Editing an antibody Fv against a Halomonas DUF2835 domain-containing protein

Target sequence: MPSIDVILHLSPDECLAHYEGRVANVRTRSVDGRWVVFPSDAIRRVVGKNGVHGVFRLEFSAQGRFTSIHPLSYR

Starting Fv: VH: QVQLVQSGAEVKKPGASVKVSCKASGYTFTYDFIGWFRQAPGQGLEWIGDILTRFGTPNYNEIFKGKATMTADTSTNTAYMELSSLRSEDTAVYYCSRWDVGDPEEYWGQGTLVTVSS VL: DIQMTQRPDSLSASVGDRVTMSCKSSQSISSRGYLHFDFTWYQQKPGQPPKLLIYWISKLLSGVPDRFSGSGSGTDFTFTISSLQPEDIATYYCQNNYDNQRTFGQGTKVEIK

The predicted pose of the binder on its target:
């Protein structure tokens, strides 16, 4: 199952834009610098009161469909 | 205003090593990458590698693996690139570039001339 | 490894002329599902670091004049200056970031007649 570790740094207002459907996709960088695009509904699983911050593992099916997101430890 | 200041020009002999520094100032970034590039006199740009400064995770151009070593010191907002076993063809201006995650804007250092001659 | 061949190596044009240059990749380049490639154009004046103008093939960075444009897909990418200005004298580089590797074209030097 393909996976990629990405950095997310979204304020509560940025998260709200996704919840309201104004932005359908999240665009960010992997920890190795590649551009990654995935569906906005993924952030619902990891959003907190201060938005979304940190390193997350995204998992995808072999066909490239988003399947899961998990926070990773850092520091 | 974000600024990247690189260490001064260096003159080295073949076989030596050089370590170029790149210090960011102007404000604190949350997650930033530093890229390293070089440009030999009269030549085009060549990518050496990128490093995610917060976690020290490097990504090298395959041709520089084993020759370049990138590191970062988050306490001083400074990234380093060390080039070993210098040859005359390593004579170039070395640049650092910095960007934050999610921001298309890039900031560039002024360049560091490294001259390798006997 | 992807090689980028940039054409022409140099060109000379008058102020107000439309200027076009191209980059051709050795392999077809496309986004693959969640992984996107980045294709950028840089401007570099003598004695200065490169300056990013265009990212994601065609998106202008904030503050870049709209006379600059980029397009392309697959193996063929094009950069255009719709009306050349004196301040556009520079060398222009394409750069591809595909599969964790960045590669530059050799550059196109633009001069005014």
């Amino acid at each position: 199952m393909p996976s990629i570790d990405v950095i997310l740094h979204l304020s509560p207002d940025e998260c709200l834009a996704h919840y309201e459907g104004r932005v359908a996709n999240v665009r960010t960088r992997s920890v190795d610098g590649r551009w990654v695009v995935f569906p906005s509904d993924a952030i619902r699983r990891v959003v907190g009161k201060n938005g979304v911050h940190g390193v997350f593992r995204l998992e995808f099916s072999a066909q490239g469909r988003f399947t899961s997101i998990h926070p990773l430890s850092y520091r | 205003q974000v600024q990247l200041v690189q260490s001064g020009a260096e003159v080295k002999k073949p076989g030596a090593s050089v370590k170029v520094s790149c210090k960011a100032s102007g404000y604190t970034f949350t997650y930033d990458f530093i890229g390293w590039f070089r440009q030999a006199p009269g030549q085009g740009l060549e990518w050496i590698g990128d490093i995610l400064t917060r976690f020290g995770t490097p990504n090298y151009n395959e041709i520089f693996k084993g020759k370049a070593t990138m590191t970062a010191d988050t306490s001083t907002n400074t990234a380093y690139m060390e080039l070993s076993s210098l040859r005359s063809e390593d004579t170039a201006v070395y640049y650092c570039s910095r960007w934050d995650v999610g921001d298309p804007e890039e900031y560039w250092g002024q360049g560091t001339l490294v001259t390798v001659s006997s | 490894d992807i090689q980028m061949t940039q054409r022409p190596d140099s060109l000379s044009a008058s102020v107000g002329d439309r200027v076009t240059m191209s980059c051709k990749s050795s392999q077809s380049i496309s986004s693959r599902g969640y992984l996107h490639f980045d294709f950028t154009w840089y401007q570099q004046k003598p004695g200065q670091p490169p300056k990013l103008l265009i990212y994601w093939i065609s998106k202008l960075l904030s503050g870049v004049p709209d006379r600059f444009s980029g397009s392309g897909s697959g193996t063929d990418f094009t950069f255009t200056i719709s009306s050349l200005q004196p301040e556009d004298i520079a060398t222009y580089y394409c750069q591809n970031n595909y599969d964790n590797q960045r590669t530059f074209g050799q550059g196109t030097k633009v001069e005014i007649k």

The site spans target strands bearing Ile4, Ile7, Arg27 to Ser30, Gly33 to Val37, Val55 and Phe60, plus loop residues including His9, Val31, Asp32, His53 and Tyr74. Binder residues are marked HC (heavy chain) or LC (light chain), unmarked residues are the target's, and numbering is sequential along each chain. All structures and binding changes here come from a prediction model's assessment of each interface, not from measurement. Each trial edits the baseline, the best design so far.

Trial 1. Problem: What do LC L35F and LC D38Y do to affinity? Solution: They lower predicted affinity sharply. In the baseline's CDR-L1, LC Leu35 rests against Arg34 and LC Asp38 against Trp35. Two new rings may crowd this strand, but the variant cannot be placed reliably. The baseline stays.

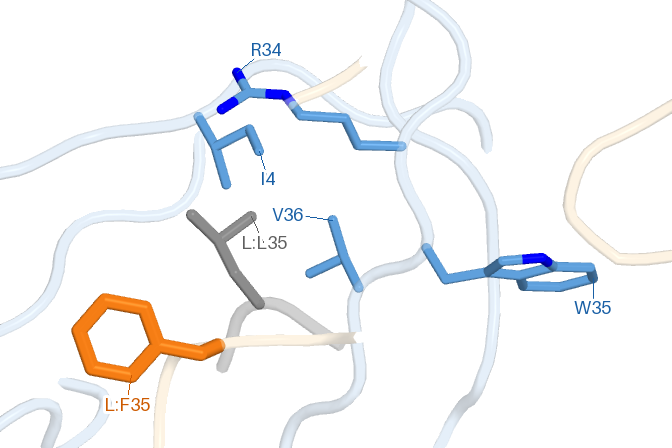
LC L35F overlaid on the baseline pose near Ile4, Arg34 and Val36, with the old side chain gray, the new one orange and target residues blue. Here and below, any dashes link polar atoms that lie close in one sampled model; the discussion ignores those that don't recur across predictions.

Trial 2. Problem: Are HC T30N and LC Y34V a gain or a loss? Solution: Seemingly neither; predicted binding is similar, and both are dropped. HC position 30 makes no lasting contact either way. LC Val34 trades the tyrosine's Ile4 contact for Val36, keeping Phe60 and the backbone hydrogen bond with Val37. A smaller hydrophobic group apparently suffices.

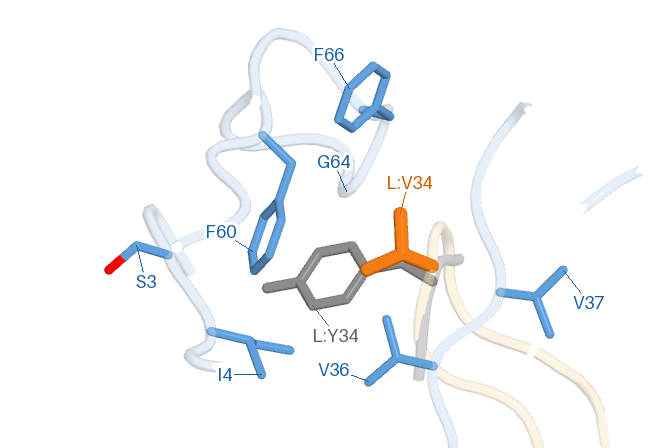
LC Y34V with Ile4, Val36, Val37 and Phe60.

Trial 3. Problem: Predict the direction in which HC F33D and LC H36K shift affinity. Solution: Downward; affinity likely drops steeply, and no dependable pose emerges. HC Phe33 ordinarily lies against Ile7, Arg29 and Gly33, while LC His36 touches Val37 and pairs backbones with Trp35. Replacing these rings with charges may sacrifice packing. Neither edit is kept.

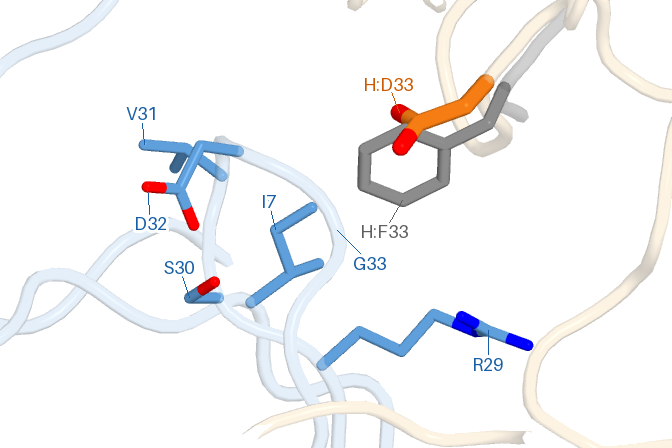
HC F33D overlaid on the baseline pose near Ile7, Arg29 and Gly33.

Trial 4. Problem: Might the variant with HC Y31M and HC F33Y bind more poorly? Solution: Yes, poorer binding is expected, so the baseline stands. HC Tyr31 in CDR-H1 covers Ile7, His9 and Gly54, which flexible methionine may do less well. With the pose uncertain, neither edit can be singled out.

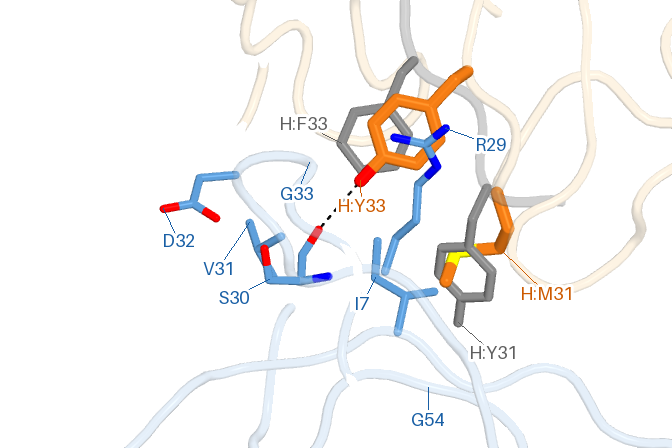
HC Y31M and HC F33Y with Ile7, Arg29, Gly33 and Gly54.

Trial 5. Problem: Do HC F33Y and LC D38W disrupt association? Solution: Yes, severely in the prediction, and both are discarded. No trustworthy pose shows the new contacts. As in trial 1, a large ring replaces LC Asp38 beside Trp35, hinting at limited room there.

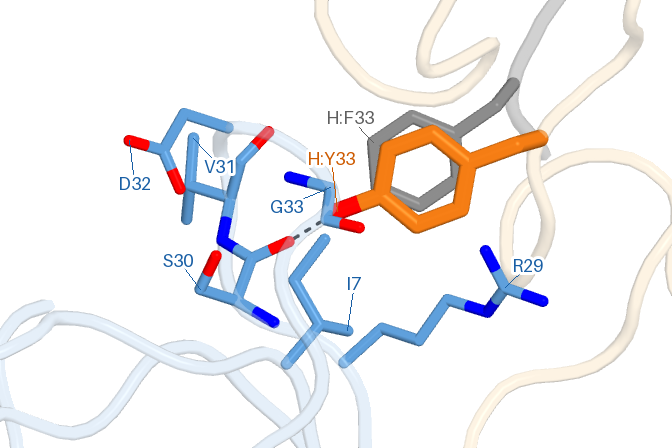
HC F33Y with Ile7, Arg29 and Gly33.

Trial 6. Problem: Consider HC L52S and LC Y34A. Do they raise, lower or preserve binding? Solution: They lower predicted binding and are set aside. The pose is unresolved, but both remove nonpolar surface: HC Leu52 in CDR-H2 meets Ile7 and Val31, and LC Tyr34 meets Ile4 and Phe60. Alanine may be too small where valine suffices, or serine may be responsible.

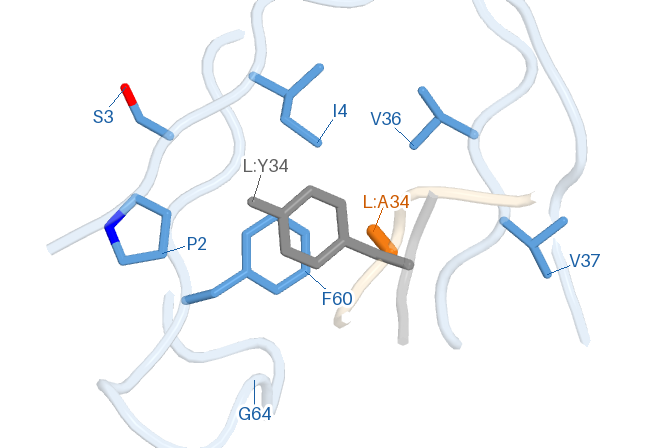
LC Y34A with Ile4, Val37 and Phe60.

Trial 7. Problem: What do HC T30A and HC N59E do to affinity? Solution: They greatly lower predicted affinity, leaving the baseline in place. HC Thr30 has no stable target contact, and HC Asn59 only grazes Asp32. Glutamate could repel that aspartate, though the variant gives no reliable pose to check.

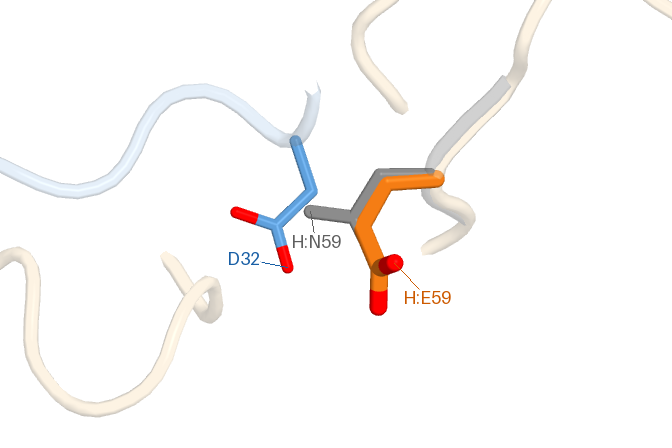
HC N59E overlaid on the baseline pose beside Asp32.

Trial 8. Problem: Would you call HC F33Y with HC W99Y a gain or a loss? Solution: Seemingly a wash for predicted binding, so neither is adopted. HC Tyr33 keeps Arg29 and Gly33, loses Ile7 and hydrogen-bonds to the Ser30 backbone. HC Tyr99 meets Arg29 as tryptophan does. Since tyrosine at HC 33 is tolerated here, suspicion in trials 4 and 5 shifts toward its partner edits.

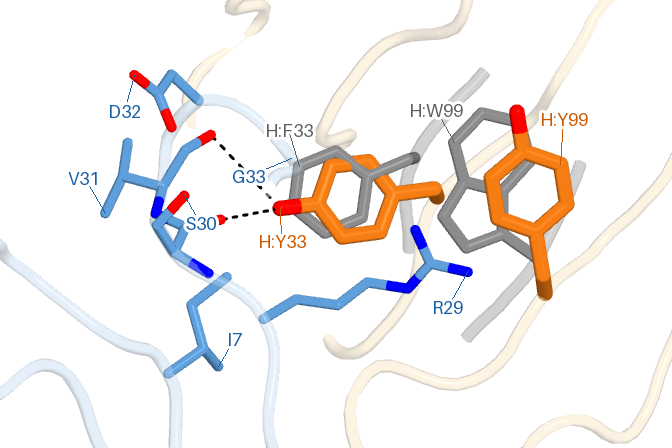
HC F33Y and HC W99Y with Ile7, Arg29, Ser30 and Gly33.

Trial 9. Problem: Predict which way HC N59P and LC D38Q move affinity. Solution: Upward; affinity likely rises greatly, and this becomes the baseline. HC Pro59, like asparagine, skims Asp32, and LC Gln38 retains Trp35. Elsewhere, HC Asp50 gains a salt bridge with Arg29, and LC His36 settles against Arg27 and Trp35. Proline's rigidity or the removal of a charge beside Trp35 may seat the loops better; their shares cannot be separated.

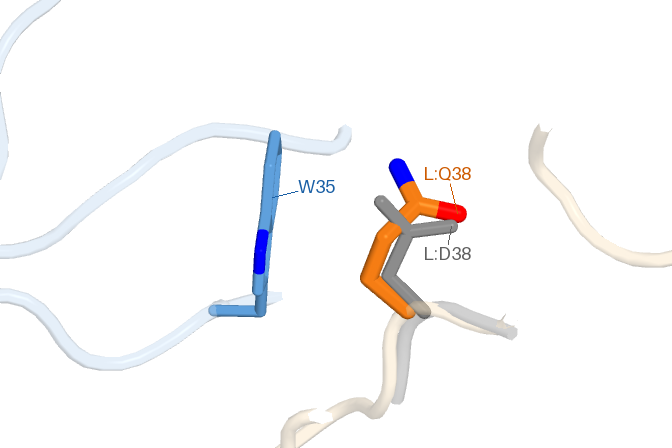
LC D38Q beside Trp35, with the earlier binder overlaid on the variant's pose.

Trial 10. Problem: Might HC F55L and HC W99L be expected to weaken binding? Solution: No; the variant is predicted to bind better, and both carry forward. HC Leu55 keeps Tyr74 and swaps Val55 for Val31, a suitably nonpolar partner. HC Leu99 merely brushes Arg29, and a salt bridge from LC Asp99 to Arg34 disappears. The contacts do not readily explain the gain.

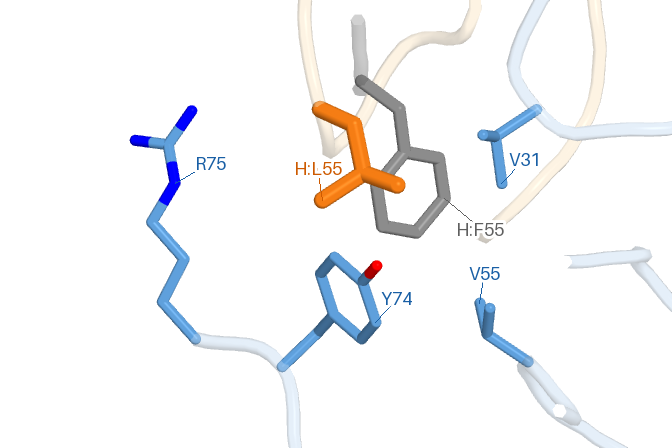
HC F55L with Val31, Val55 and Tyr74.

Trial 11. Problem: Do HC V101D and LC F37N disrupt association? Solution: Yes, association is predicted to suffer badly, and the baseline holds. HC Val101 in CDR-H3 sits against Ile7 and Arg29, while LC Phe37 lightly meets Trp35. The new pose is uncertain, but burying a carboxylate against Ile7 could cost more than Arg29 repays.

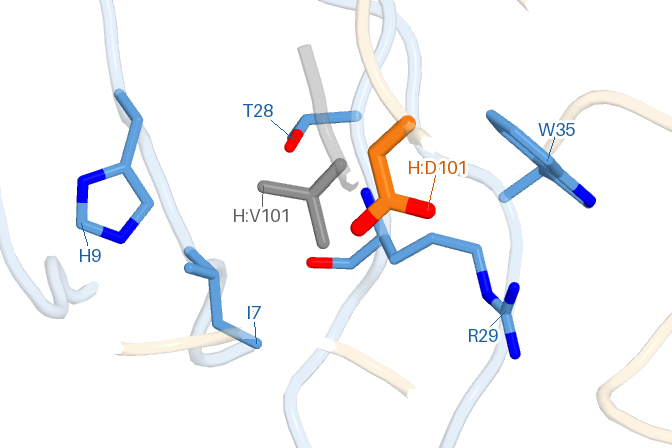
HC V101D with Ile7, Arg29 and Trp35.

Trial 12. Problem: Consider HC T57K and HC D100P. Is binding raised, lowered or preserved? Solution: Raised, in the prediction, and both join the baseline. HC Lys57 only grazes Val31, as threonine does. HC Pro100 just reaches Trp35, whereas aspartate has no lasting contact. HC Tyr31 moves from Ile7 and Val55 to His9 and His53, and HC Val101 leaves Arg29. Proline might steady CDR-H3, but these faint contacts settle little.

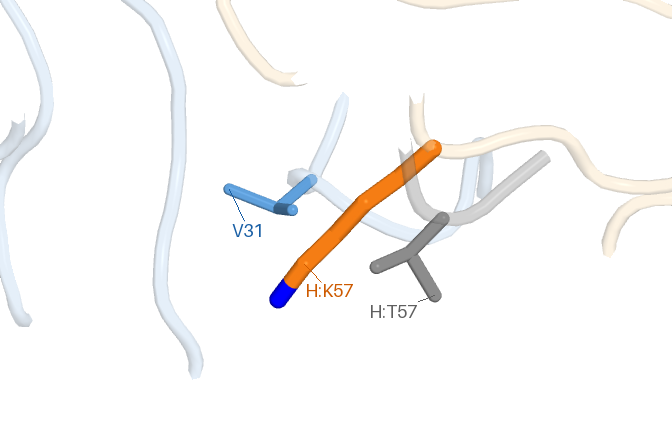
HC T57K beside Val31.

Trial 13. Problem: What do HC P59R and LC L35W do to affinity? Solution: They lower predicted affinity substantially, so neither stays. HC Arg59 exchanges proline's packing against Asp32 and Gly33 for a hydrogen bond to the Asp32 backbone, and LC Asn100 loses its hold on both residues. LC Trp35 adds Ile4, Ser30 and Val36 to leucine's Arg34 contact. Disturbing the turn at Asp32 may outweigh that extra surface.

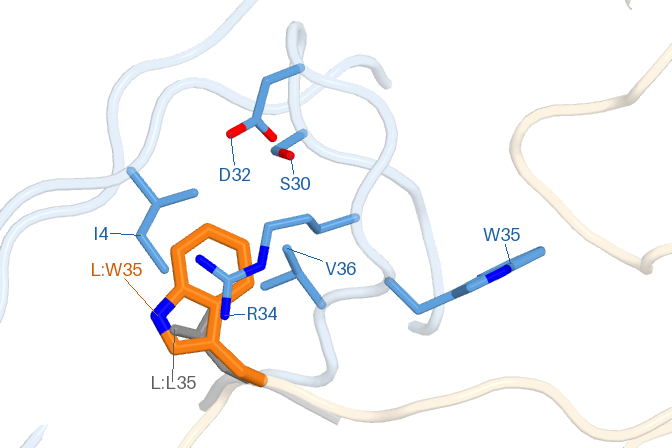
LC L35W with Ile4, Ser30, Arg34 and Val36.

Trial 14. Problem: In your view, are HC F33W and LC L35W a gain or a loss? Solution: Seemingly a loss of predicted binding; the baseline remains. HC Trp33 adds Val31 to Arg29 and Gly33, and LC Trp35 again spreads across the strands. HC Tyr31 gives up its packing against His9 and His53 for Val55, Tyr74 and a backbone hydrogen bond to His9. The larger rings may shift the fit despite touching more.

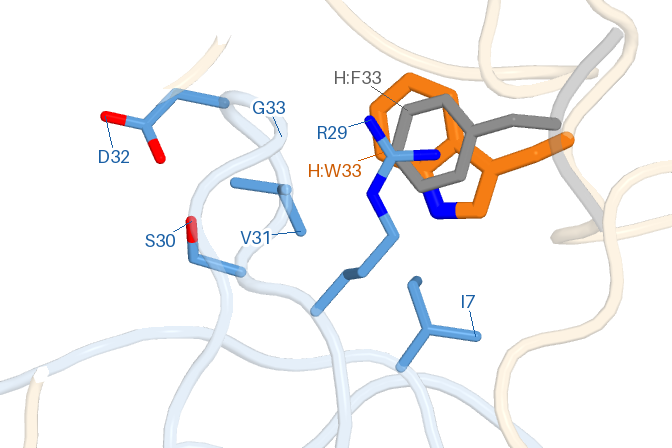
HC F33W with Arg29, Val31 and Gly33.

Trial 15. Problem: Predict how HC P59T and LC L35R shift affinity. Solution: Downward; affinity likely drops, and both are left behind. HC Thr59 loses Gly33 and scarcely reaches Asp32. LC Arg35 replaces leucine's packing with a positive charge near Arg34. Looser fit and repulsion are both plausible causes.

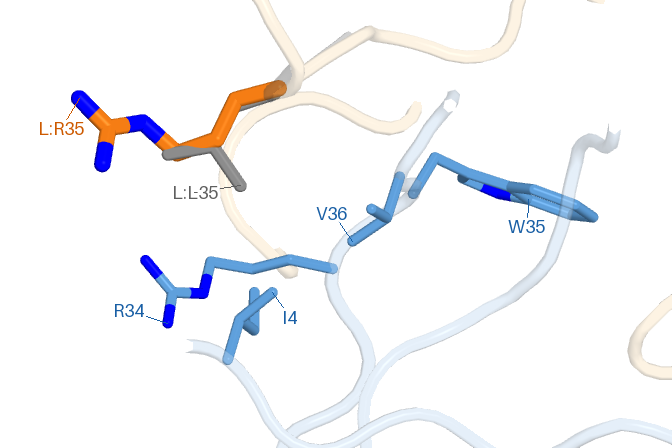
LC L35R with Ile4, Arg34 and Val36.

Trial 16. Problem: Might the variant with HC D50E and LC N100Y bind more poorly? Solution: Yes, much poorer binding is expected, and the baseline is retained. HC Glu50 preserves the Arg29 salt bridge. LC Tyr100 in CDR-L3 leans on Arg34, abandoning asparagine's Gly33 contact and hydrogen bond to the Asp32 backbone. The pose shifts, perhaps because either longer side chain pushes the binder out of position.

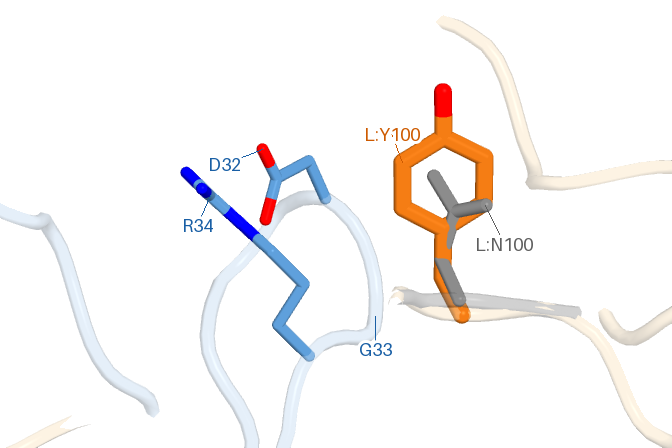
LC N100Y with Asp32, Gly33 and Arg34.

The best design comes from trial 12 and carries HC F55L, T57K, N59P, W99L and D100P with LC D38Q. Its interface is confidently modelled, and its predicted binding is far better than the starting design's.

Final Fv: VH: QVQLVQSGAEVKKPGASVKVSCKASGYTFTYDFIGWFRQAPGQGLEWIGDILTRLGKPPYNEIFKGKATMTADTSTNTAYMELSSLRSEDTAVYYCSRLPVGDPEEYWGQGTLVTVSS VL: DIQMTQRPDSLSASVGDRVTMSCKSSQSISSRGYLHFQFTWYQQKPGQPPKLLIYWISKLLSGVPDRFSGSGSGTDFTFTISSLQPEDIATYYCQNNYDNQRTFGQGTKVEIK

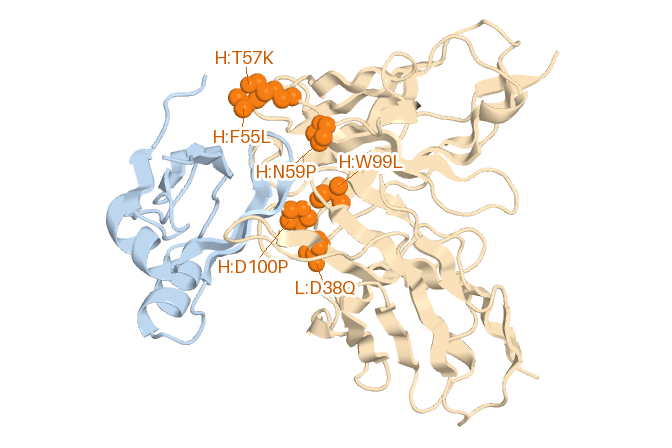
The whole final complex, with the target pale blue, the binder pale orange and side chains that differ from the start as orange spheres.

Because every trial pairs two edits, the preferences at single positions are inferences. Along the target's Arg34 to Val37 strand, the predictions favor backbone hydrogen bonds from LC 34 and 36, a hydrophobic LC 34 (tyrosine or valine) against Phe60, leucine at LC 35, and neutral glutamine at LC 38, with LC Trp56 also covering Trp35. Around Arg29 to Gly33, they favor phenylalanine or tyrosine at HC 33, a salt bridge from HC Asp50, and a compact fit from HC Pro59 and LC Asn100. Ile7, Val31 and Tyr74 suit the aliphatic side chains of HC Leu52, Leu55 and Val101, while HC Tyr31 meets His9 and His53.

The predictions argue against large rings at LC 35, 38 and 100, charges at HC 33, 59 and 101 or LC 35 and 36, and stripping away the nonpolar contacts with Ile7 and Phe60. They favor a close fit over simply touching more of the target.